Engineer: The target is a DUF721 domain-containing protein from a candidate division Zixibacteria bacterium, possibly just one domain of it: MAREPEKIGGLIAGYLDKLGFSSRLGKQEAVLHWSEIVGPRIAQETQAVRIDGDTLVVKVTQAAWRQQLSFLKGELLAKLDSKLEKGCIKDIRFI

The starting binder is a nanobody, numbered sequentially along its chain: DVQLQASGGGSVQAGGSLRLSCVASQNTSTFLSIGWYRQVPGSQRERVALIMEDFINYAGSVEGRFTISRDNAKNSIYLQMNNLKPEDSAVYYCRANLDGQYWGQGTQVTVSS

Predicted starting complex, target first:
Amino acid sequence: MAREPEKIGGLIAGYLDKLGFSSRLGKQEAVLHWSEIVGPRIAQETQAVRIDGDTLVVKVTQAAWRQQLSFLKGELLAKLDSKLEKGCIKDIRFI
Amino acid sequence: DVQLQASGGGSVQAGGSLRLSCVASQNTSTFLSIGWYRQVPGSQRERVALIMEDFINYAGSVEGRFTISRDNAKNSIYLQMNNLKPEDSAVYYCRANLDGQYWGQGTQVTVSS
């Protein structure tokens, strides 16, 4: 059978769901698609680097942006919930 | 310093409509986010509607009834509130984020049954 991304993804996701891994795959989408999700202004100053539990770890280029982004955290989480599986990312840590 | 001025609150019967306005001291496209929050006494402010670039989001309780819009020529955002319910009664605030967070003065919305 020829490999198709959707079919293979669905099979792996279904198997991982039975093993309790589905939230981890959804969390990795936040890292992979961070720039697309948050838009160019925020993406220019940030880089999603890893998942730590339910927390997305984001590197910030300048200290002043860390404080601005902390004020935006609730709104960024709402955007993540809209673009990804709801509730898979519960917090963002800015480093 | 960013200034936000909200207006358009008032009293209406359930099922009625109101339109809130928020005028900013600068073009709203310069903000990282701008939107509407509301607060009932004794509770935390809750996000009602949000604009971040081309992303628009609503609280589930108002989705389909409220519409946020922007007019950059007038440095303004609006909240069109249709089919109002008594539970929508609150003080409504506009909020913007730029180099910090900025809040407008509240405007009272009261919906009677």

How does it sit?

Analyst: Every structure and outcome here is a computational prediction, not a measurement. The nanobody lies against a mostly helical surface. In CDR1, the backbone of Ser29, Thr30 and Phe31 hydrogen-bonds to target Arg41, while Leu32 rests against target Arg41, Trp65 and Leu72. Binder Ser33, Tyr37 and Asn97 hydrogen-bond to target Glu75, and binder Arg95 forms a salt bridge with it. CDR2 covers the target from Glu75 to Ser82, and CDR3 meets its Phe71 and Leu72.

Engineer: What does the binder mutant Phe31→Leu + Leu32→Tyr + Ser33→Gly + Phe55→Ile do?

Analyst: It ranks lower than the start, which remains the parent. In CDR1, Leu31 loses the bond to target Arg41. Tyr32 hydrogen-bonds to target Arg41 and Gln44 but leaves Leu72, and Gly33, lacking serine's hydroxyl, trades target Glu75 for a backbone bond to Gln68. CDR2's Ile55 shifts toward target Leu72 and Leu76. The whole pose changes, so no single substitution can be blamed.

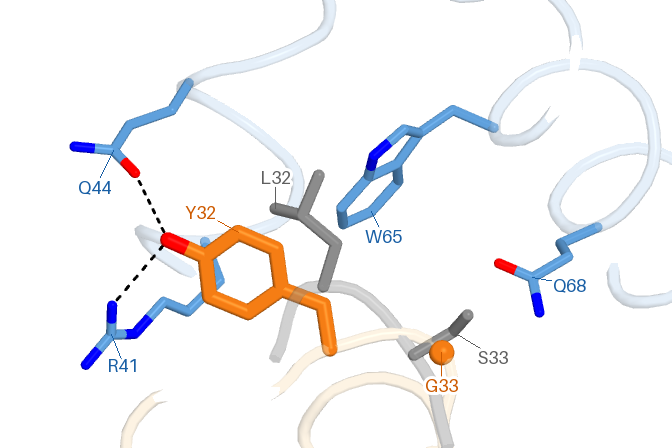
Leu32→Tyr and Ser33→Gly near target Arg41, Gln44, Trp65 and Gln68, with the old binder laid onto the new pose, old side chains gray, new ones orange and target residues blue. Here and below, any dashes link polar atoms that lie close in one sampled model; the discussion ignores those that don't recur across predictions.

Engineer: And Leu98→Tyr + Asp99→Tyr + Gln101→Asn?

Analyst: This mutant comes out behind in the prediction. Within CDR3, Tyr99 leans on target Gln68, but Tyr98 finds no stable partner, and the shorter Asn101 only grazes target Phe71. Binder Ser33 and Asn97 also lose their hydrogen bonds to target Glu75, so the added bulk may disturb the loop's seating.

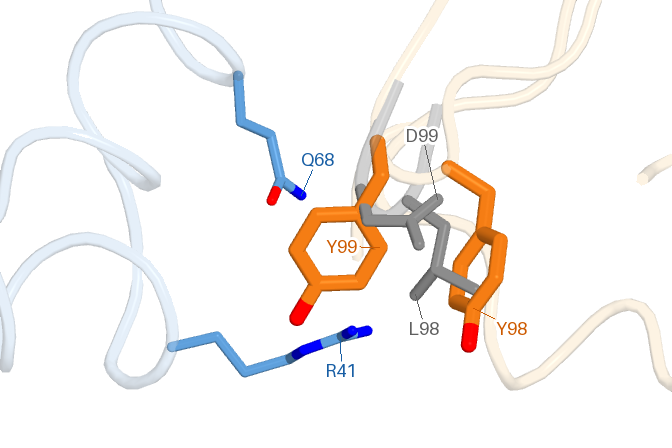
Asp99→Tyr and Leu98→Tyr with target Arg41 and Gln68.

Engineer: What about Ser29→Glu + Leu50→Tyr + Asn97→Arg?

Analyst: They are predicted to diminish binding sharply, and no reliable pose emerges. In the parent, CDR2's Leu50 lies against target Glu75, and Asn97 against Leu72 and Glu75. Larger side chains might crowd that area, but without a pose this is conjecture.

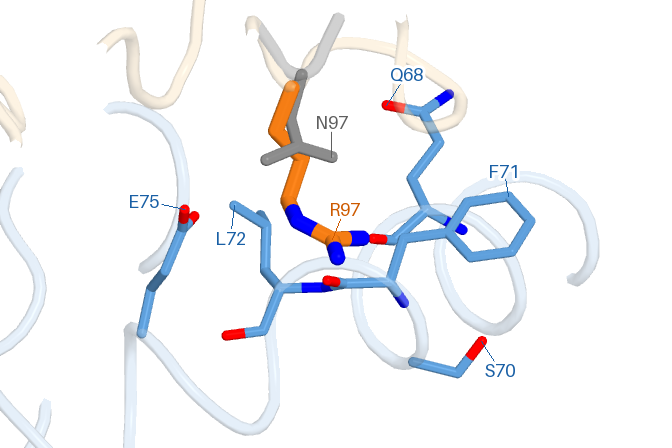
Asn97→Arg laid onto the earlier pose, beside target Gln68, Phe71, Leu72 and Glu75.

Engineer: How does Leu32→Phe + Ser33→Asp + Asn57→Asp + Asn97→Val fare?

Analyst: It ranks far lower, again with no dependable placement. Asp33 would put a negative charge where serine bonded to target Glu75, and Phe32 needs more room than leucine beside target Trp65. Either could matter, but the four substitutions cannot be separated.

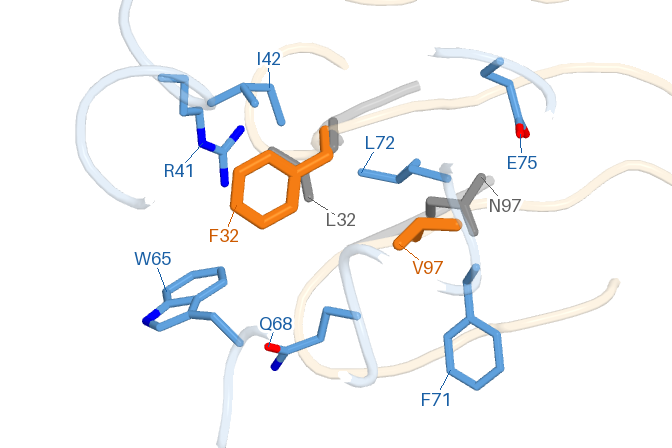
Leu32→Phe and Asn97→Val with target Arg41, Trp65, Phe71, Leu72 and Glu75.

Engineer: And Thr30→Ile + Leu32→Asn + Asn97→Ser + Gly100→Asp?

Analyst: That falls far behind in the prediction, and its pose is uncertain. Binder Leu32 and Asn97 both covered target Leu72. Polar asparagine and the smaller serine may leave that hydrophobic patch poorly matched.

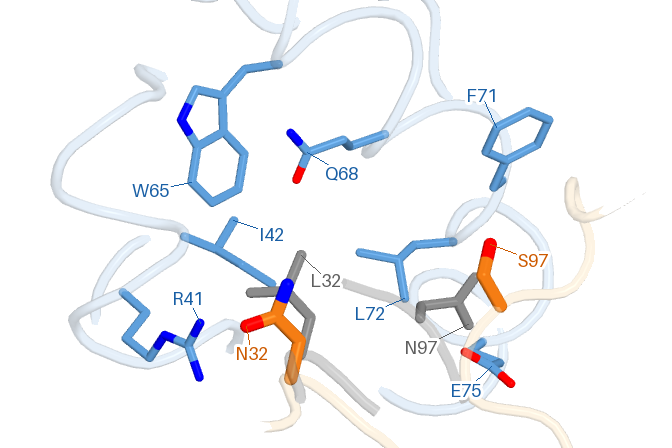
Leu32→Asn and Asn97→Ser laid onto the earlier pose, near target Trp65, Phe71, Leu72 and Glu75.

Engineer: What happens with Met52→Leu + Phe55→Trp + Asp99→Gly + Gly100→Asn?

Analyst: The mutant ranks higher and becomes the parent. In CDR2, Leu52 touches the target more lightly than methionine did, while Trp55 keeps phenylalanine's contacts with target Ala78, Lys79 and Ser82 using a broader ring. In CDR3, where both old residues only brushed the target, Gly99 makes a backbone hydrogen bond to its Gln68 and Asn100 settles against its Phe71. Binder Glu53 also meets target Arg41, though Thr30 loses its bond there. Closer CDR3 contact may help, but the gain belongs to the set.

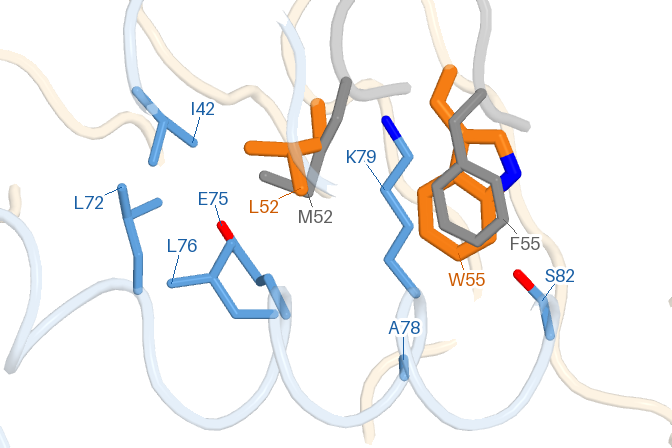
Phe55→Trp and Met52→Leu with target Leu72, Glu75, Leu76, Ala78, Lys79 and Ser82.

Engineer: What does Glu53→Pro do alone?

Analyst: It is predicted to diminish binding greatly, leaving no trustworthy pose. This CDR2 glutamate lay against the positively charged target Arg41. Proline removes the complementary charge and constrains the backbone, which this parent apparently cannot accommodate.

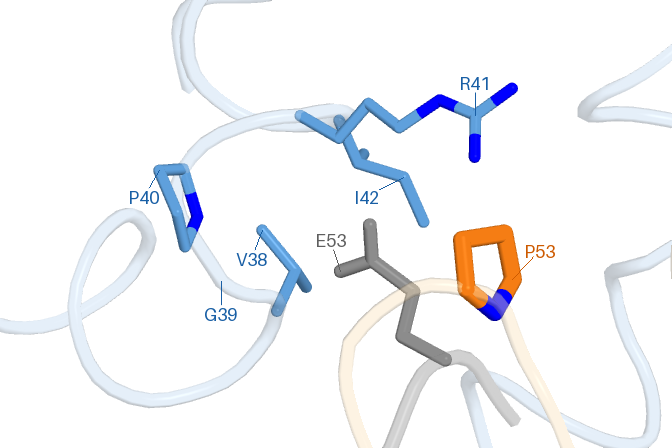
Glu53→Pro with target Val38, Gly39, Pro40, Arg41 and Ile42.

Engineer: And Asn97→Val alone?

Analyst: It is predicted to boost binding substantially, and is carried forward. This CDR3 position gives up its hydrogen bond to target Glu75 and now nestles against Phe71 as well as Leu72. A compact hydrophobic side chain probably suits those nonpolar neighbors better than an amide. Binder Thr30 regains its bond to target Arg41, and binder Glu53 gains one to the backbone of target Ile42. Valine also appeared in an earlier, much lower-ranking mutant, so a group's result can hide a useful substitution.

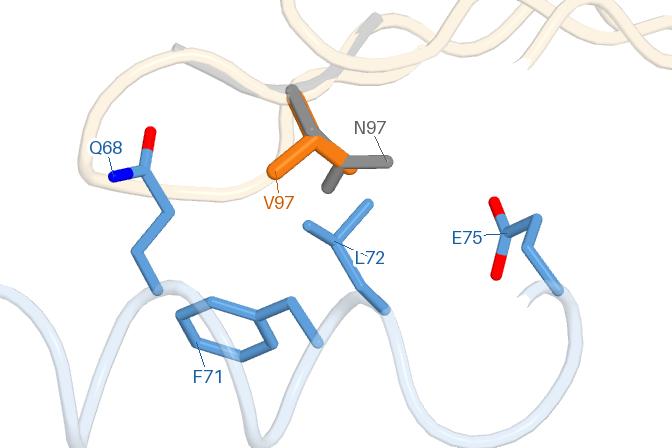
Asn97→Val with target Gln68, Phe71, Leu72 and Glu75.

Engineer: How about Thr30→Ser + Trp55→Phe + Gly99→Asp + Gln101→Glu?

Analyst: It comes out behind the parent in the prediction. Ser30, Phe55 and Glu101 keep their predecessors' contacts. Asp99, however, loses the backbone bond to target Gln68, which binder Leu98 picks up, and binder Glu53 loses its bond to target Ile42. That rearrangement may contribute to the decline.

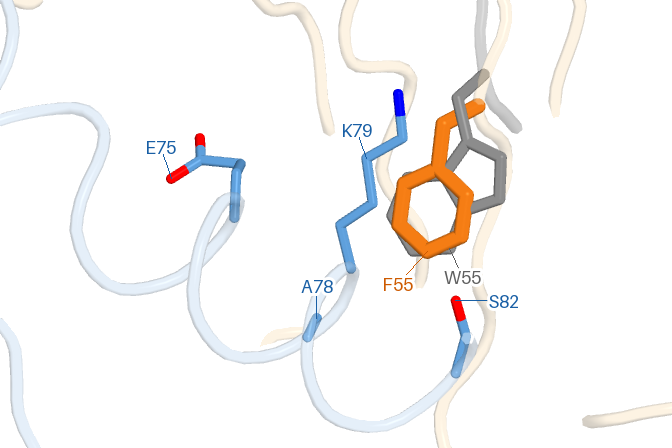
Trp55→Phe with target Glu75, Ala78, Lys79 and Ser82.

Engineer: What about just Phe31→Leu?

Analyst: It ranks about level, and the parent stays. Either residue at this CDR1 position only skims target Arg41, so the ring seems to add little. Binder Trp55 loses contact with target Ser82 at no evident cost.

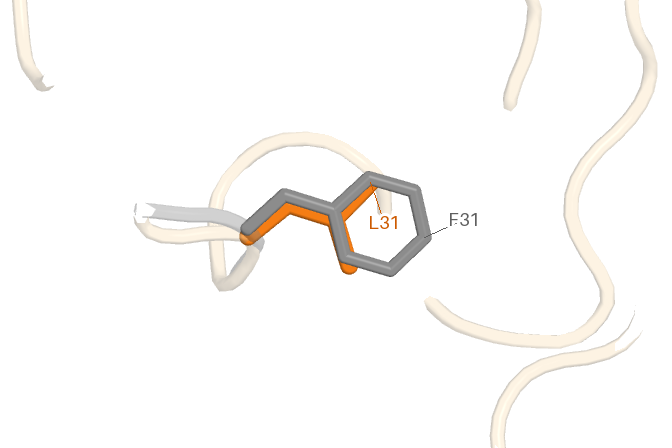
Phe31→Leu, with no target residue close enough to be drawn.

Engineer: And Thr30→Glu + Phe31→Tyr + Val97→Gln + Asn100→Asp?

Analyst: Together they rank much lower. Glu30 and Tyr31 both make backbone bonds to target Arg41, but Gln97 brings a polar amide against target Phe71 and Leu72, and Asp100 loosens from Phe71. Binder Tyr37 gains a bond to target Glu75 as Ser33 loses one, and binder Glu53 again loses its bond to Ile42. A poorer match to the hydrophobic patch is a plausible cause.

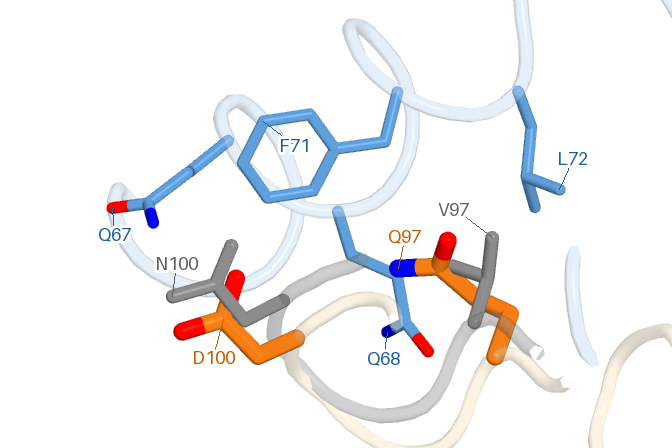
Val97→Gln and Asn100→Asp with target Gln67, Gln68, Phe71 and Leu72.

Engineer: What does Gly99→Asn do?

Analyst: It is predicted to diminish binding. As with aspartate here, the backbone bond to target Gln68 passes to binder Leu98, and binder Glu53 lets go of target Ile42. This substitution stands alone, so it suggests that glycine's small size or backbone freedom helps CDR3 fit.

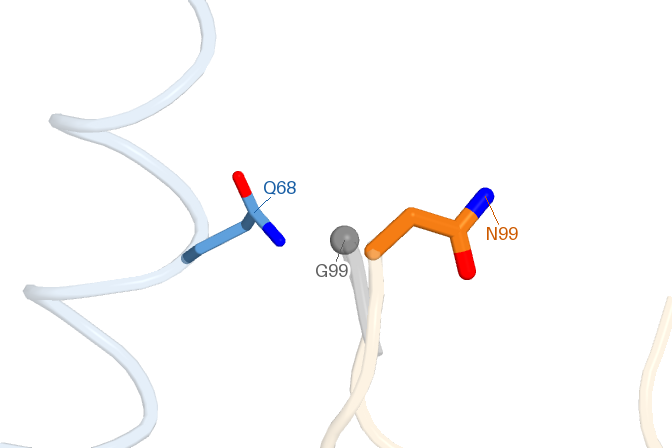
Gly99→Asn with target Gln68.

Engineer: How does Glu53→Gly + Leu98→Asp + Asn100→Leu compare?

Analyst: The prediction puts it far behind. Gly53 retains only faint contact with target Arg41 and Ile42, Asp98 drifts from target Gln68 toward Trp65, and Leu100 loses target Phe71. The binder adopts another pose, perhaps because CDR2 and CDR3 lose support together.

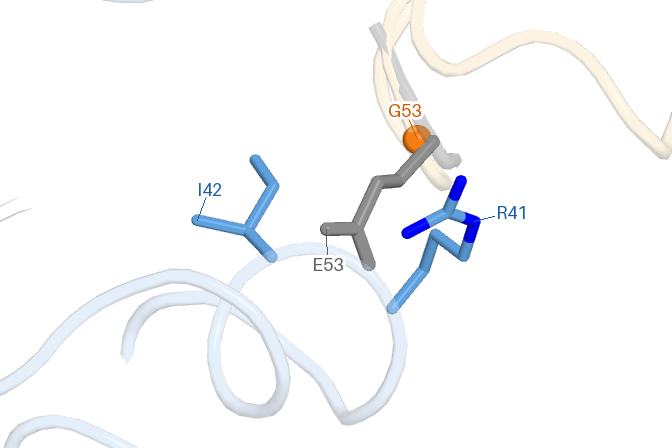
Glu53→Gly near target Arg41 and Ile42, with the old binder laid onto the new pose.

Engineer: And Glu53→Asp + Trp55→Phe + Val97→Ser + Asn100→Gly?

Analyst: This ranks far lower, with no credible pose. Every side chain shrinks. Asp53 keeps the charge but has less reach toward target Arg41, while Ser97 and Gly100 offer less surface to target Phe71. The losses may add up.

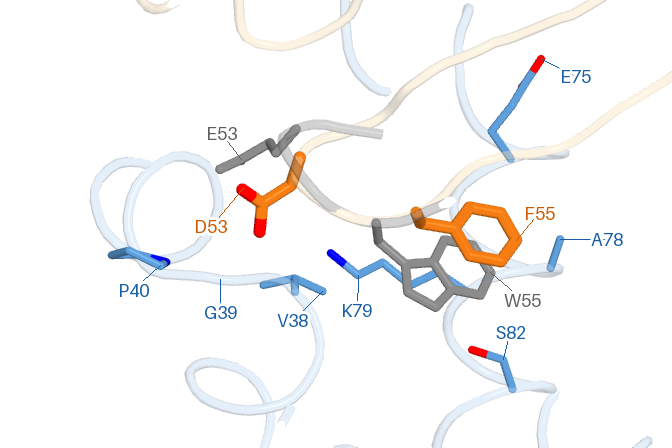
Trp55→Phe and Glu53→Asp with target Val38, Gly39, Pro40, Glu75, Ala78, Lys79 and Ser82.

Engineer: What about Ile34→Thr + Glu53→Pro + Asn57→Asp?

Analyst: It comes out ahead in the prediction and becomes the parent. CDR1's Thr34, like isoleucine, makes no lasting target contact. Pro53 rests on target Arg41 without glutamate's bond to Ile42, and CDR2's Asp57 moves from grazing target Ala78 to lying against Glu75, despite their like charges. Binder Ser33 trades its Glu75 bond for contact with target Leu72, framework Arg47 meets target Gly74 and Glu75, and binder Thr30 and Leu32 release Arg41.

The contacts do not clearly explain the gain. Proline alone ranked far lower before Val97, Thr34 and Asp57 were present, so its effect seems to depend on context.

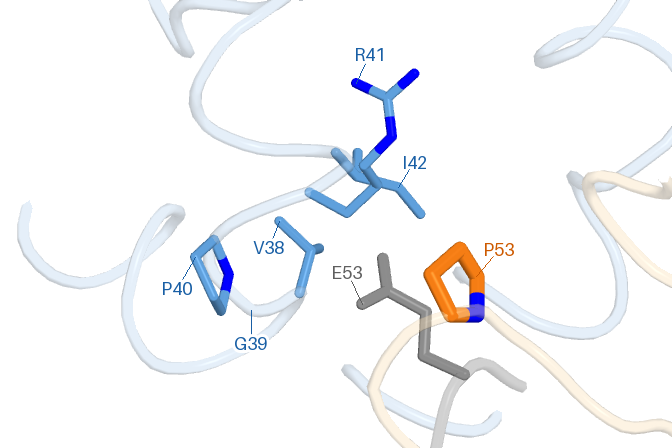
Glu53→Pro with target Val38, Gly39, Pro40, Arg41 and Ile42.

Engineer: And Ser33→Phe + Asp57→Gly + Leu98→Glu + Asn100→Val?

Analyst: They are predicted to diminish binding considerably. Phe33 spreads over target Leu72 and Glu75, Gly57 loses Glu75, Glu98 stays peripheral, and Val100 meets target Phe71. Framework Tyr37 and Arg47 gain polar bonds to Glu75, but binder Leu52 loses target Leu72 and Glu75, and Trp55 loses Leu76. The new ring may be pushing CDR2 away.

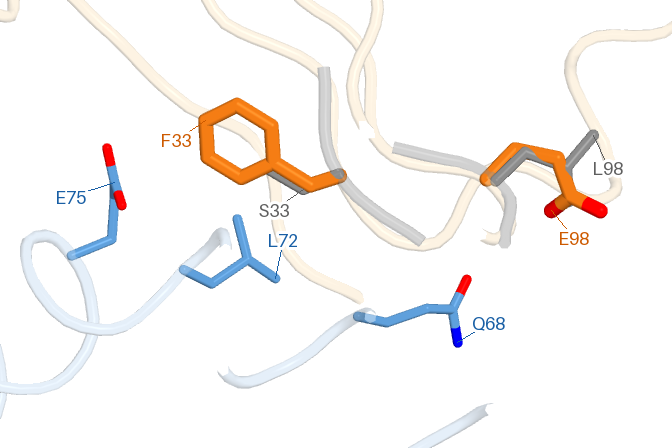
Ser33→Phe and Leu98→Glu with target Gln68, Leu72 and Glu75.

Engineer: Which design is best overall?

Analyst: The one carrying Ile34→Thr + Met52→Leu + Glu53→Pro + Phe55→Trp + Asn57→Asp + Asn97→Val + Asp99→Gly + Gly100→Asn. It ranks far higher than the start, and its interface is predicted with confidence: DVQLQASGGGSVQAGGSLRLSCVASQNTSTFLSTGWYRQVPGSQRERVALILPDWIDYAGSVEGRFTISRDNAKNSIYLQMNNLKPEDSAVYYCRAVLGNQYWGQGTQVTVSS

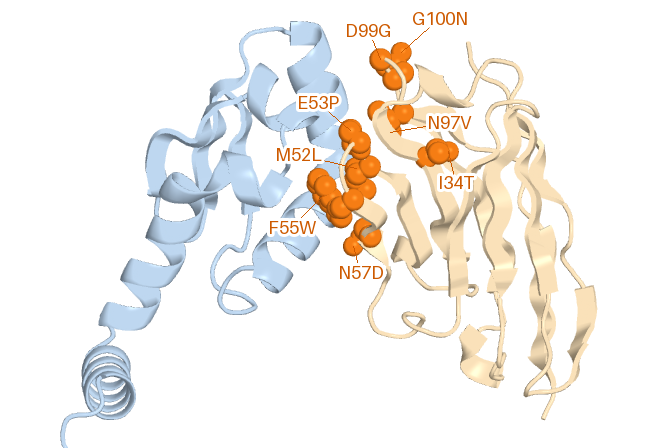
The final complex, with the target pale blue, the binder pale orange and side chains that differ from the start as orange spheres.

Engineer: So what does this target want from a binder?

Analyst: The predictions favor nonpolar cover for its helical face around Trp65, Phe71 and Leu72, supplied by binder Leu32, Leu52 and, most clearly, the compact Val97. Gly99 lets the binder's backbone bond to target Gln67 and Gln68. Binder Arg95 pairs with target Glu75 and the backbone of Phe71, while Asp54 bonds to the backbone of target Arg41, though neither was varied. The broad ring of binder Trp55 covers target Val38, Ile42, Leu76 and Lys79, though its contribution was never isolated.

The predictions disfavor polar residues at binder position 97 and asparagine at 99. Replacing Leu32 or the small Ser33 also looks risky, although that evidence comes only from combined substitutions. Position 31 tolerates leucine, whereas proline at 53 is favored only in the company of other substitutions.